# Fitting an antibody to the helical face of LexA

How can a binder grip a surface where tyrosine rings and aliphatic side chains lie among amides and charges? It must cover the oily parts without stranding polar groups away from water. That is the problem posed by this mostly helical site on the transcriptional repressor LexA from Bacillota.

Target sequence: MYSNLYYKQVEILNFIKYSTNENGYSPSIREIAKGVNLNSSSTVFCHLKKLEKLGYIKRKPNQPRSIIVLD

Starting antibody Fv: VH: EVQLVQSGAEVKKPGASVKVSCKASGYTYTKGTTHWVRQAPGQGLEWIGGISPDFDATFYRRKFQGRVTMTADTSTSTVYMELSSLRSEDTAVYYCARTKGLGLYFAYWGQGTLVTVSS VL: DVQVTQSPSSLSASVGDRVTITCRSSESTPGGFPSLGLSWYLHKPGKAPQLLIYERKKRASGVPDRFSGSGSGTDFTLTISSLQPEDFATYYCQQAQGGPWTFGQGTKVEIK

Folding the sequences together gives this model.
């Protein structure tokens, strides 16, 4: 129906926005995985790298809860 | 700040195709996806589909699958929607709309393009 | 596909009235978090739709504070606290989650 990769990227980005708004800090990779029904933190990490490369987020490697969504 | 300028009105016969353009004009081009929404006379807004060049992705509402094609020319900040096998019920004002980033809302709208399909 | 249903389909009101429009989504968000994909638009004939409320409750830039959005889960509300002459228009809610993006059927707000 729709590209699963694109929609998963959108879902992850919007979960980060939602979670950050609710908690006052960005979610961990494990929290993202749980929030978007992915079984693997490495899969989430790959999505985050693509979002970062495309300029939709910034993050600091090896620093948890460092994701900033770029508008 | 962001402005979307669409191509002019079109009059087509049934069975023809129409290609509508949507250009981000001025000095601002934002990341996002471009979507197409139409309104037939006396009807509400109807989502057609969208295109995200960054993800090399197009997505079309099932009703339009097989008749619609969306393309983008990122060098000119222009998106195109082509609708083929036109019918009288395709008469509508066609809007392009863009999200802000990967947001789930249409922050920017073109002025609309009237497409009239008549015999 | 996720459907959204607005209520009422039309209403008549006077300047100064409080107006409430509701929008119900047929499904909640895949993945279990509340969706940020609910937005509201104003549309007048001959003009492009105008974003009023995004991410359920955030006002778009330049939108007067008489417009507010609320709701969660599947039930959402647009409120106009004191209707002004320029507010007579058709209002649409729109959802964007999995599947196709869909608009409600619209609510026409007419002068009484």
């Amino acid at each position: 129906m729709y590209s699963n990769l694109y929609y998963k990227q959108v879902e992850i980005l919007n979960f980060i926005k939602y979670s950050t708004n609710e908690n006052g800090y960005s979610p961990s990779i494990r929290e993202i995985a749980k929030g978007v029904n992915l079984n693997s933190s490495s899969t989430v990490f790959c999505h985050l790298k693509k979002l970062e490369k495309l300029g939709y987020i910034k993050r600091k490697p090896n620093q948890p809860r460092s994701i900033i969504v770029l508008d | 700040e962001v402005q979307l300028v669409q191509s002019g009105a079109e009059v087509k016969k049934p069975g023809a195709s129409v290609k509508v353009s949507c250009k981000a004009s001025g000095y601002t081009y934002t990341k996002g996806t471009t979507h197409w929404v139409r309104q037939a006379p006396g009807q509400g807004l109807e989502w057609i589909g969208g295109i995200s060049p960054d993800f090399d992705a197009t997505f079309y509402r099932r009703k339009f699958q097989g008749r619609v094609t969306m393309t983008a020319d990122t060098s000119t900040s222009t998106v195109y929607m082509e609708l083929s096998s036109l019918r009288s019920e395709d008469t509508a004002v066609y809007y392009c709309a863009r999200t802000k980033g990967l947001g789930l809302y249409f922050a920017y709208w073109g002025q609309g393009t009237l497409v009239t399909v008549s015999s | 596909d996720v459907q959204v249903t607005q209520s009422p389909s039309s209403l008549s009101a006077s300047v100064g009235d409080r107006v409430t429009i509701t929008c119900r989504s047929s499904e909640s968000t895949p993945g279990g978090f509340p969706s940020l994909g609910l937005s509201w638009y104003l549309h007048k004939p001959g003009k492009a739709p105008q974003l009023l409320i995004y991410e359920r409750k955030k006002r778009a830039s330049g939108v007067p504070d008489r417009f507010s959005g609320s709701g969660s889960g599947t039930d959402f509300t647009l409120t106009i606290s004191s209707l002004q002459p320029e507010d007579f228009a058709t209002y649409y809610c729109q959802q964007a989650q999995g599947g196709p993006w869909t608009f409600g059927q619209g609510t026409k707000v007419e002068i009484k």

Numbering is sequential along each chain. Binder residues carry the prefix VH or VL, and residues without a prefix belong to LexA. All structures and effects of replacements are inferred from computational predictions, not measured. Each round starts from the baseline, the best design so far.

## Round 1

VH F59, in CDR-H2, rests against Y6 and Y7. Does VH F59->L leave predicted affinity intact?

Yes, it is about the same, and the baseline stands. Leucine meets both tyrosines and also reaches N4, suggesting that this contact does not require an aromatic ring.

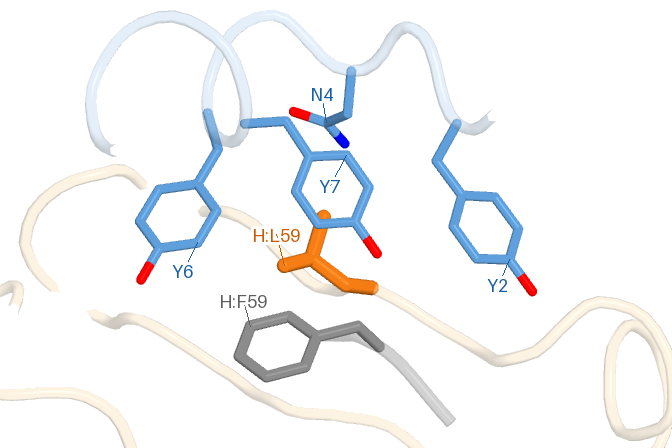
VH F59->L is shown with the old side chain gray, the new one orange, and target residues Y2, N4, Y6 and Y7 blue. Each close-up shows one of several predicted models, with close polar atoms joined by dashes; the text follows the consensus of the predictions, so the two can differ.

## Round 2

In CDR-H2, VH D54 touches L54 and hydrogen-bonds to Y56, while VH F55 lies against Y6, Q9, K50, L54 and Y56. Is VH D54->A with VH F55->R worth pursuing for binding?

No, the pair is predicted to bind worse and is dropped. Its modelled placement is too uncertain to reveal new contacts. Removing a hydrogen-bond acceptor or putting a charge into a largely nonpolar patch could each be responsible.

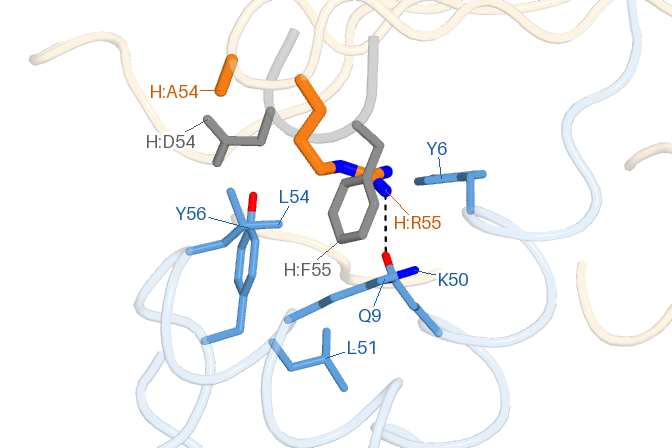
VH D54->A and VH F55->R appear with Y6, Q9, K50, L51, L54 and Y56.

## Round 3

Does VH F59->M, which removes the ring beside Y6 and Y7, reduce affinity?

No, computed affinity stays much as it is, and so does the baseline. Methionine keeps both contacts, and VL P30 now meets E11. A flexible nonpolar chain apparently covers the tyrosines adequately.

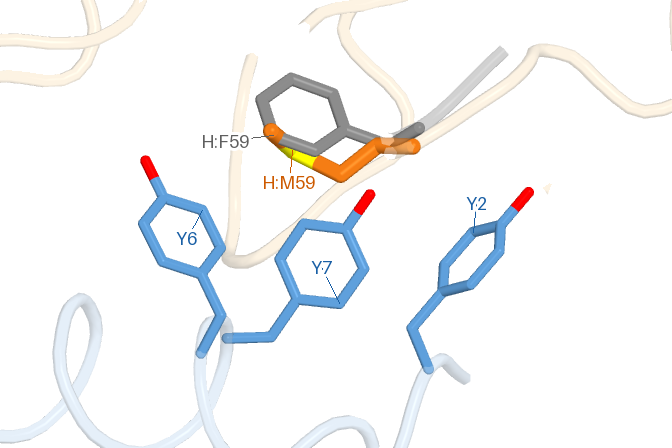
VH F59->M appears with Y2, Y6 and Y7.

## Round 4

Would VH F59->W, enlarging the ring next to Y6 and Y7, bind better or worse than the baseline?

Neither: predicted binding is similar, so phenylalanine stays. Tryptophan keeps Y6 and trades Y7 for Y2. VH K31 meets G55 but loses its hydrogen bond to the L54 backbone, and VH A57 leaves Y6. The extra bulk seems merely to redistribute contacts.

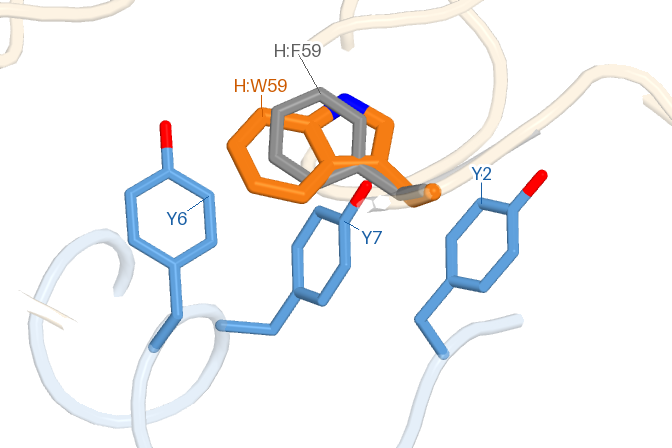
VH F59->W appears with Y2, Y6 and Y7.

## Round 5

VH G101 in CDR-H3 has no persistent target contact, and VL P34 in CDR-L1 touches Y18. Is VH G101->S with VL P34->M affinity-enhancing, affinity-reducing or neutral?

It is predicted to enhance affinity, and both replacements enter the baseline. The serine grazes L13, Y56 and L70, the methionine finds no stable partner, and VH T33 switches from packing against Y6 to hydrogen-bonding with it. These modest changes do not clearly explain the gain, and this round cannot assign it to either replacement.

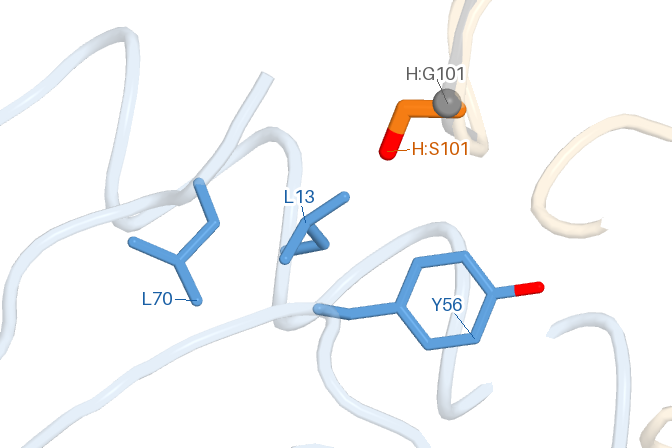
VH G101->S appears with L13, Y56 and L70.

## Round 6

VL F33, in CDR-L1, sits against E11, N14, F15 and Y18. Does VL F33->W leave affinity intact?

Yes, modelled affinity holds level, and the baseline is unchanged. Tryptophan keeps those neighbours and hydrogen-bonds to the G35 backbone. That bond may only repay the cost of taking the indole NH out of water.

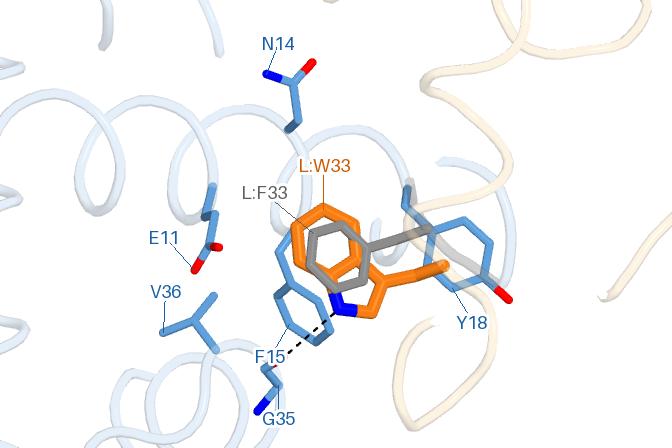
VL F33->W appears with E11, N14, F15, Y18, G35 and V36.

## Round 7

VH T30, in CDR-H1, makes no lasting contact with LexA. Is VH T30->R worth pursuing?

Not for binding, which is predicted to be about the same, so threonine stays. Arginine also finds no partner and probably remains in solvent.

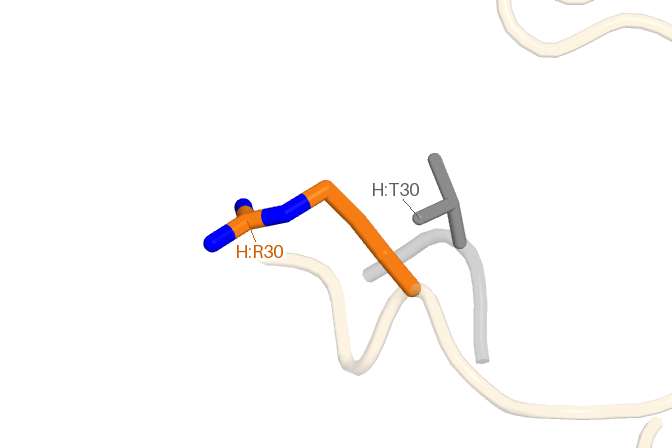
VH T30->R is shown with no target residue near enough to draw.

## Round 8

VH S52 in CDR-H2 touches Y6. VH L102 in CDR-H3 nestles among V10, L13 and Y56, its backbone hydrogen-bonded to N14. Does VH S52->W with VH L102->Y reduce affinity?

Yes, predicted affinity falls sharply, and the pair is discarded. Tryptophan contacts Y6, Q9, V10 and L13 and hydrogen-bonds to Y56. Tyrosine keeps L13, Y56 and the backbone bond, trades V10 for V69, and hydrogen-bonds to D71.

Elsewhere, Y6 loses its bond to VH T33 and its contact with VH F55, and the salt bridge from VL E55 to K17 disappears. The large rings may crowd the interface, though their separate effects are unknown.

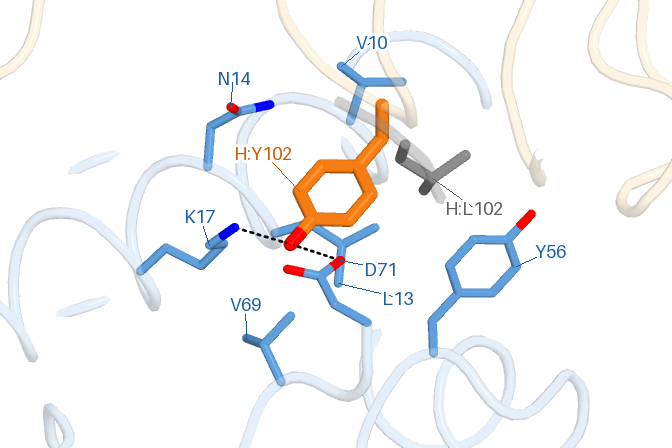
VH L102->Y appears with V10, L13, N14, K17, Y56, V69 and D71.

## Round 9

VL G99, in CDR-L3, only brushes Y7. Would VL G99->L bind better or worse than the baseline?

Better, by prediction, and it becomes the new baseline. Leucine settles against Y7, VL M34 now reaches Y7 and E11, and VL F33 adds V36. The likely benefit is nonpolar cover for a ring that glycine, lacking a side chain, leaves exposed.

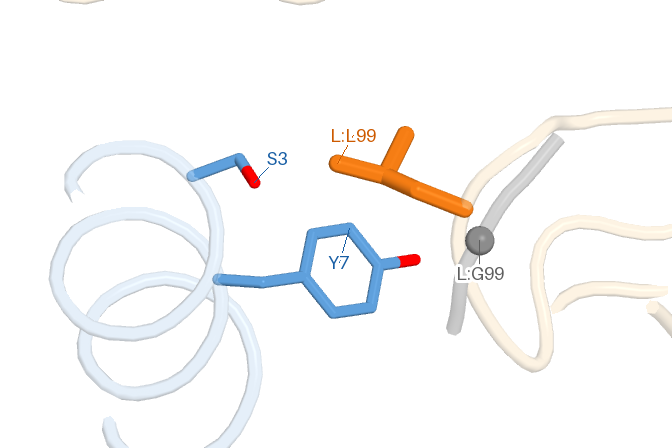
VL G99->L appears with S3 and Y7.

## Round 10

VH L102 contacts V10, L13 and Y56 and bonds to N14, whereas VL K58 in CDR-L2 has no regular partner. How should VH L102->N with VL K58->R be classified: enhancing, reducing or neutral?

It reduces computed affinity, and neither replacement is kept. Asparagine abandons leucine's contacts for V69 and a hydrogen bond to the L70 backbone, while arginine stays unengaged. VL M34 gains N14 and VL L36 gains K17, but VH T33 loses its bond to Y6 and VL W101 its packing with Y7. Uncovering the hydrophobic patch is the likelier cause, although it is not tested alone.

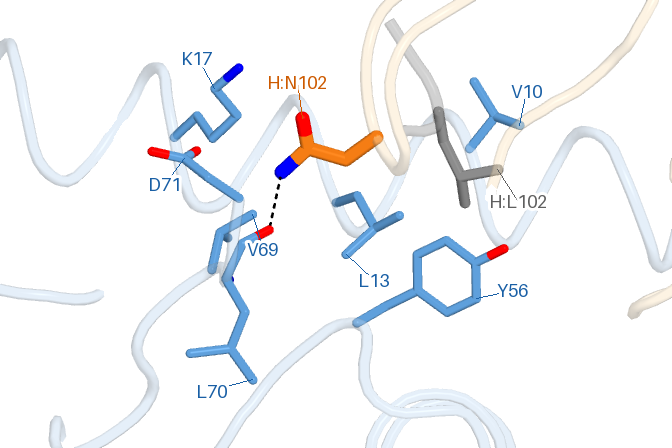
VH L102->N appears with V10, L13, K17, Y56, V69, L70 and D71.

## Round 11

VL M34 lies against Y7 and E11. Does restoring the starting residue, VL M34->P, leave affinity intact?

No, predicted affinity drops, so methionine stays. Proline returns to Y18 and VL L36 gains N14, but VL F33 loses E11 and N14, and VH F55 loses L51. This isolates a benefit of methionine in the current baseline, perhaps from its reach or from freeing the loop of proline's backbone constraint.

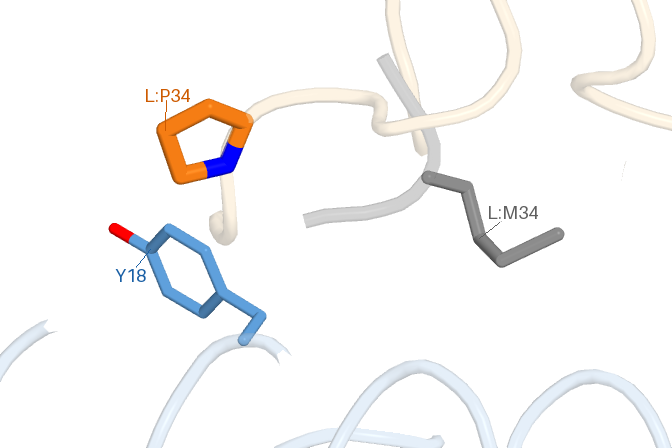
VL M34->P appears with Y18, with the old binder superimposed on the new pose.

## Round 12

VL G98, in CDR-L3, skims Y7. Is VL G98->N worth pursuing?

Not for binding: the prediction hardly moves, and glycine remains. Asparagine makes the same glancing contact, so its amide probably adds little to the interface.

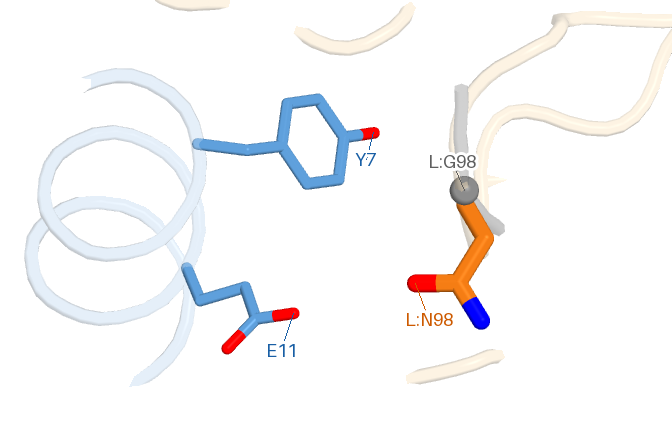
VL G98->N appears with Y7 and E11.

## Round 13

VH S52 sits against Y6. Does VH S52->N reduce affinity?

No, it raises predicted affinity and joins the baseline. Asparagine still touches Y6, while VH K31 loses contact with G55. The contacts do not explain the improvement, though a compact amide may fit this space better or help shape CDR-H2.

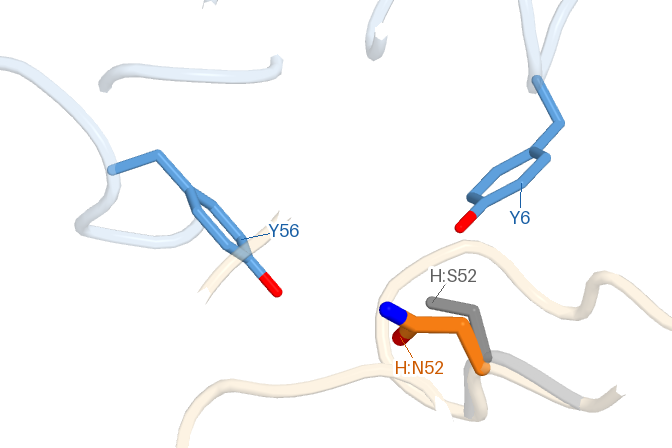
VH S52->N appears with Y6 and Y56.

## Round 14

VH A57, in CDR-H2, also borders Y6. Would VH A57->S bind better or worse than the baseline?

Neither: expected binding is about equal, and alanine stays. Serine preserves the Y6 contact, and VH F55 picks up K50. The side chains are close in size, which may be why either serves.

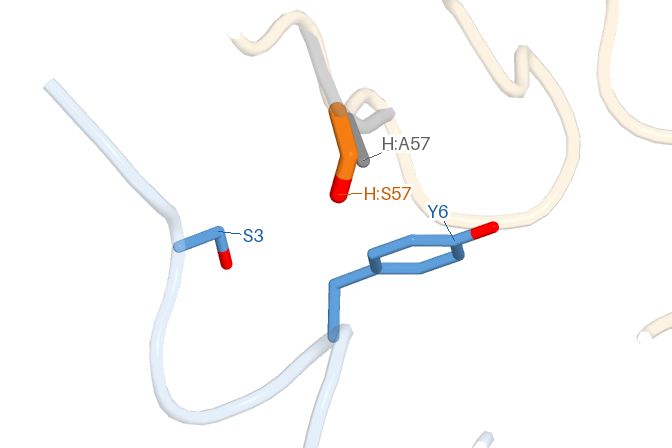
VH A57->S appears with S3 and Y6.

## Round 15

VL F33 contacts E11, N14, F15, Y18 and V36, while VL G98 just reaches Y7. Is VL F33->W with VL G98->K affinity-enhancing, affinity-reducing or neutral?

It is predicted to be neutral, and the baseline stands. Tryptophan keeps those contacts and again bonds to the G35 backbone. Lysine only grazes Y7, and VL M34 loses that tyrosine. As in rounds 6 and 12, these positions seem to accept added bulk without benefit.

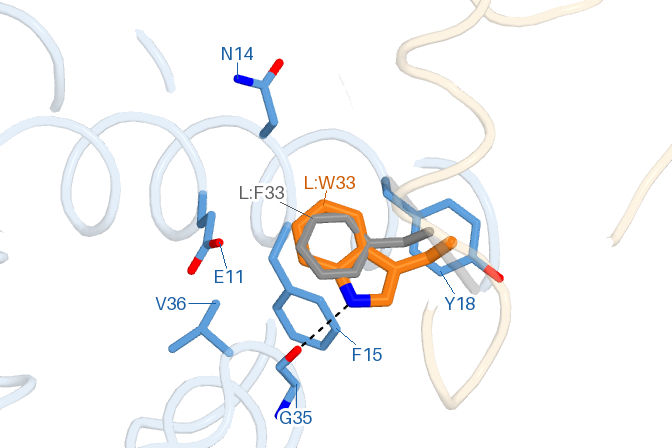
VL F33->W appears with E11, N14, F15, Y18, G35 and V36.

## Round 16

VH A57 touches Y6, and VH S101 now rests against Y56. Does VH A57->Q with VH S101->L leave affinity intact?

No, modelled affinity drops steeply, and both are set aside. Glutamine keeps Y6 and hydrogen-bonds to S3, while leucine contacts Y56 and D71. VH F55 trades L51 for K50, and VH F59 gains Y2. Either larger side chain may disturb the fit, and leucine may shield the charge of D71 from water, but the effects cannot be separated.

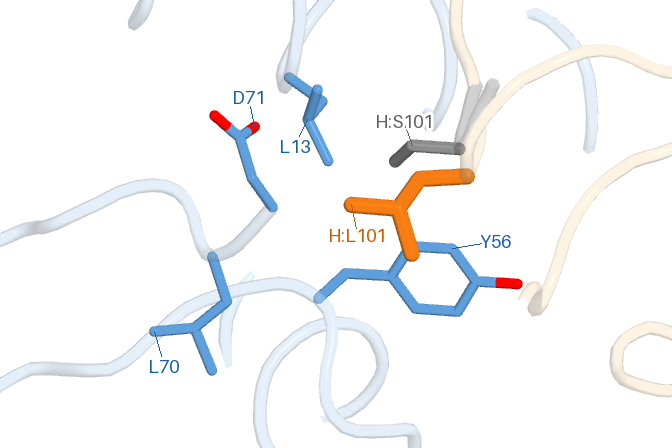
VH S101->L appears with L13, Y56, L70 and D71.

## Round 17

VH L104, in CDR-H3, leans on N14. Is VH L104->S worth pursuing for binding?

No, it is predicted to bind far worse, so leucine stays. Serine holds no consistent contact, and VL M34 loses Y7. So large a penalty suggests that leucine also fills space that supports the neighbouring loops.

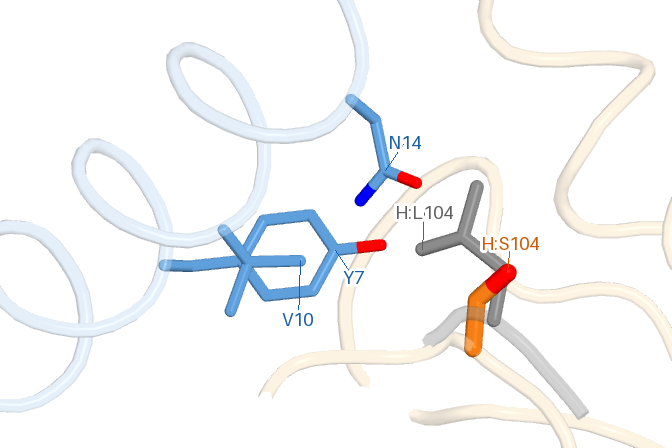
VH L104->S appears with Y7, V10 and N14.

## Round 18

VH F55 contacts Y6, Q9, L51, L54 and Y56. Does VH F55->L reduce affinity?

No, computed affinity is about the same, and phenylalanine remains. Leucine touches Y6, K50 and L54, while VH K31 gains G55 and VH D54 loses L54. Nonpolar cover for Y6 and L54 may be enough here.

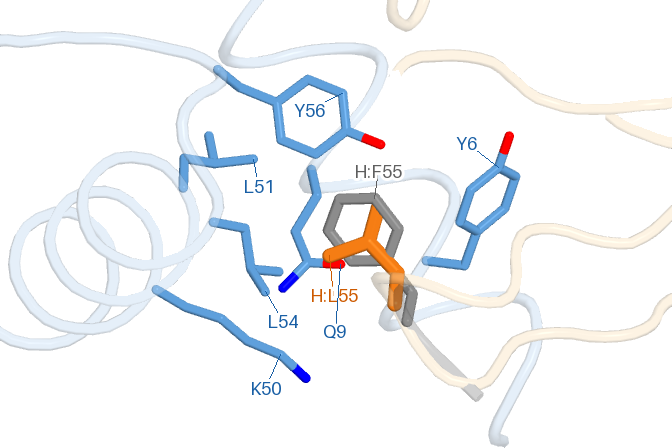
VH F55->L appears with Y6, Q9, K50, L51, L54 and Y56.

## The resulting design

The best design, from round 13, carries VH S52->N, VH G101->S, VL P34->M and VL G99->L. It is predicted to bind far better than the start, and its interface is modelled with confidence.

Final sequence: VH: EVQLVQSGAEVKKPGASVKVSCKASGYTYTKGTTHWVRQAPGQGLEWIGGINPDFDATFYRRKFQGRVTMTADTSTSTVYMELSSLRSEDTAVYYCARTKSLGLYFAYWGQGTLVTVSS VL: DVQVTQSPSSLSASVGDRVTITCRSSESTPGGFMSLGLSWYLHKPGKAPQLLIYERKKRASGVPDRFSGSGSGTDFTLTISSLQPEDFATYYCQQAQGLPWTFGQGTKVEIK

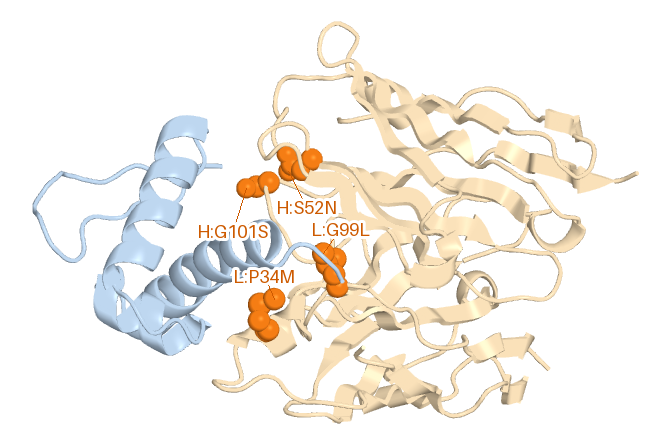
The final complex shows LexA in pale blue and the binder in pale orange, with side chains that differ from the start as orange spheres.

## What LexA wants from a binder

The predictions favor a hydrophobic CDR-H3, with VH L102 against V10, L13 and Y56 and VH L104 beside N14. Around Y7, they favor the nonpolar reach of VL L99 and VL M34. Either phenylalanine or tryptophan at VL 33 covers F15 and Y18.

Near Y6 and Y56, they favor compact residues: asparagine at VH 52, alanine or serine at VH 57, and serine at VH 101, although that last residue is never tested alone. VH 55 and VH 59 suit nonpolar side chains, and each tolerates losing its ring. Modelled hydrogen bonds from VH T33, VH D54 and VL W101 engage Y6, Y56 and Y7, respectively.

The predictions disfavor serine at VH 104 and proline at VL 34. Paired replacements also caution against asparagine at VH 102, alanine and arginine at VH 54 and 55, and extra bulk at VH 52 and 102 or VH 57 and 101. An added hydrogen bond alone is no assurance of better predicted binding.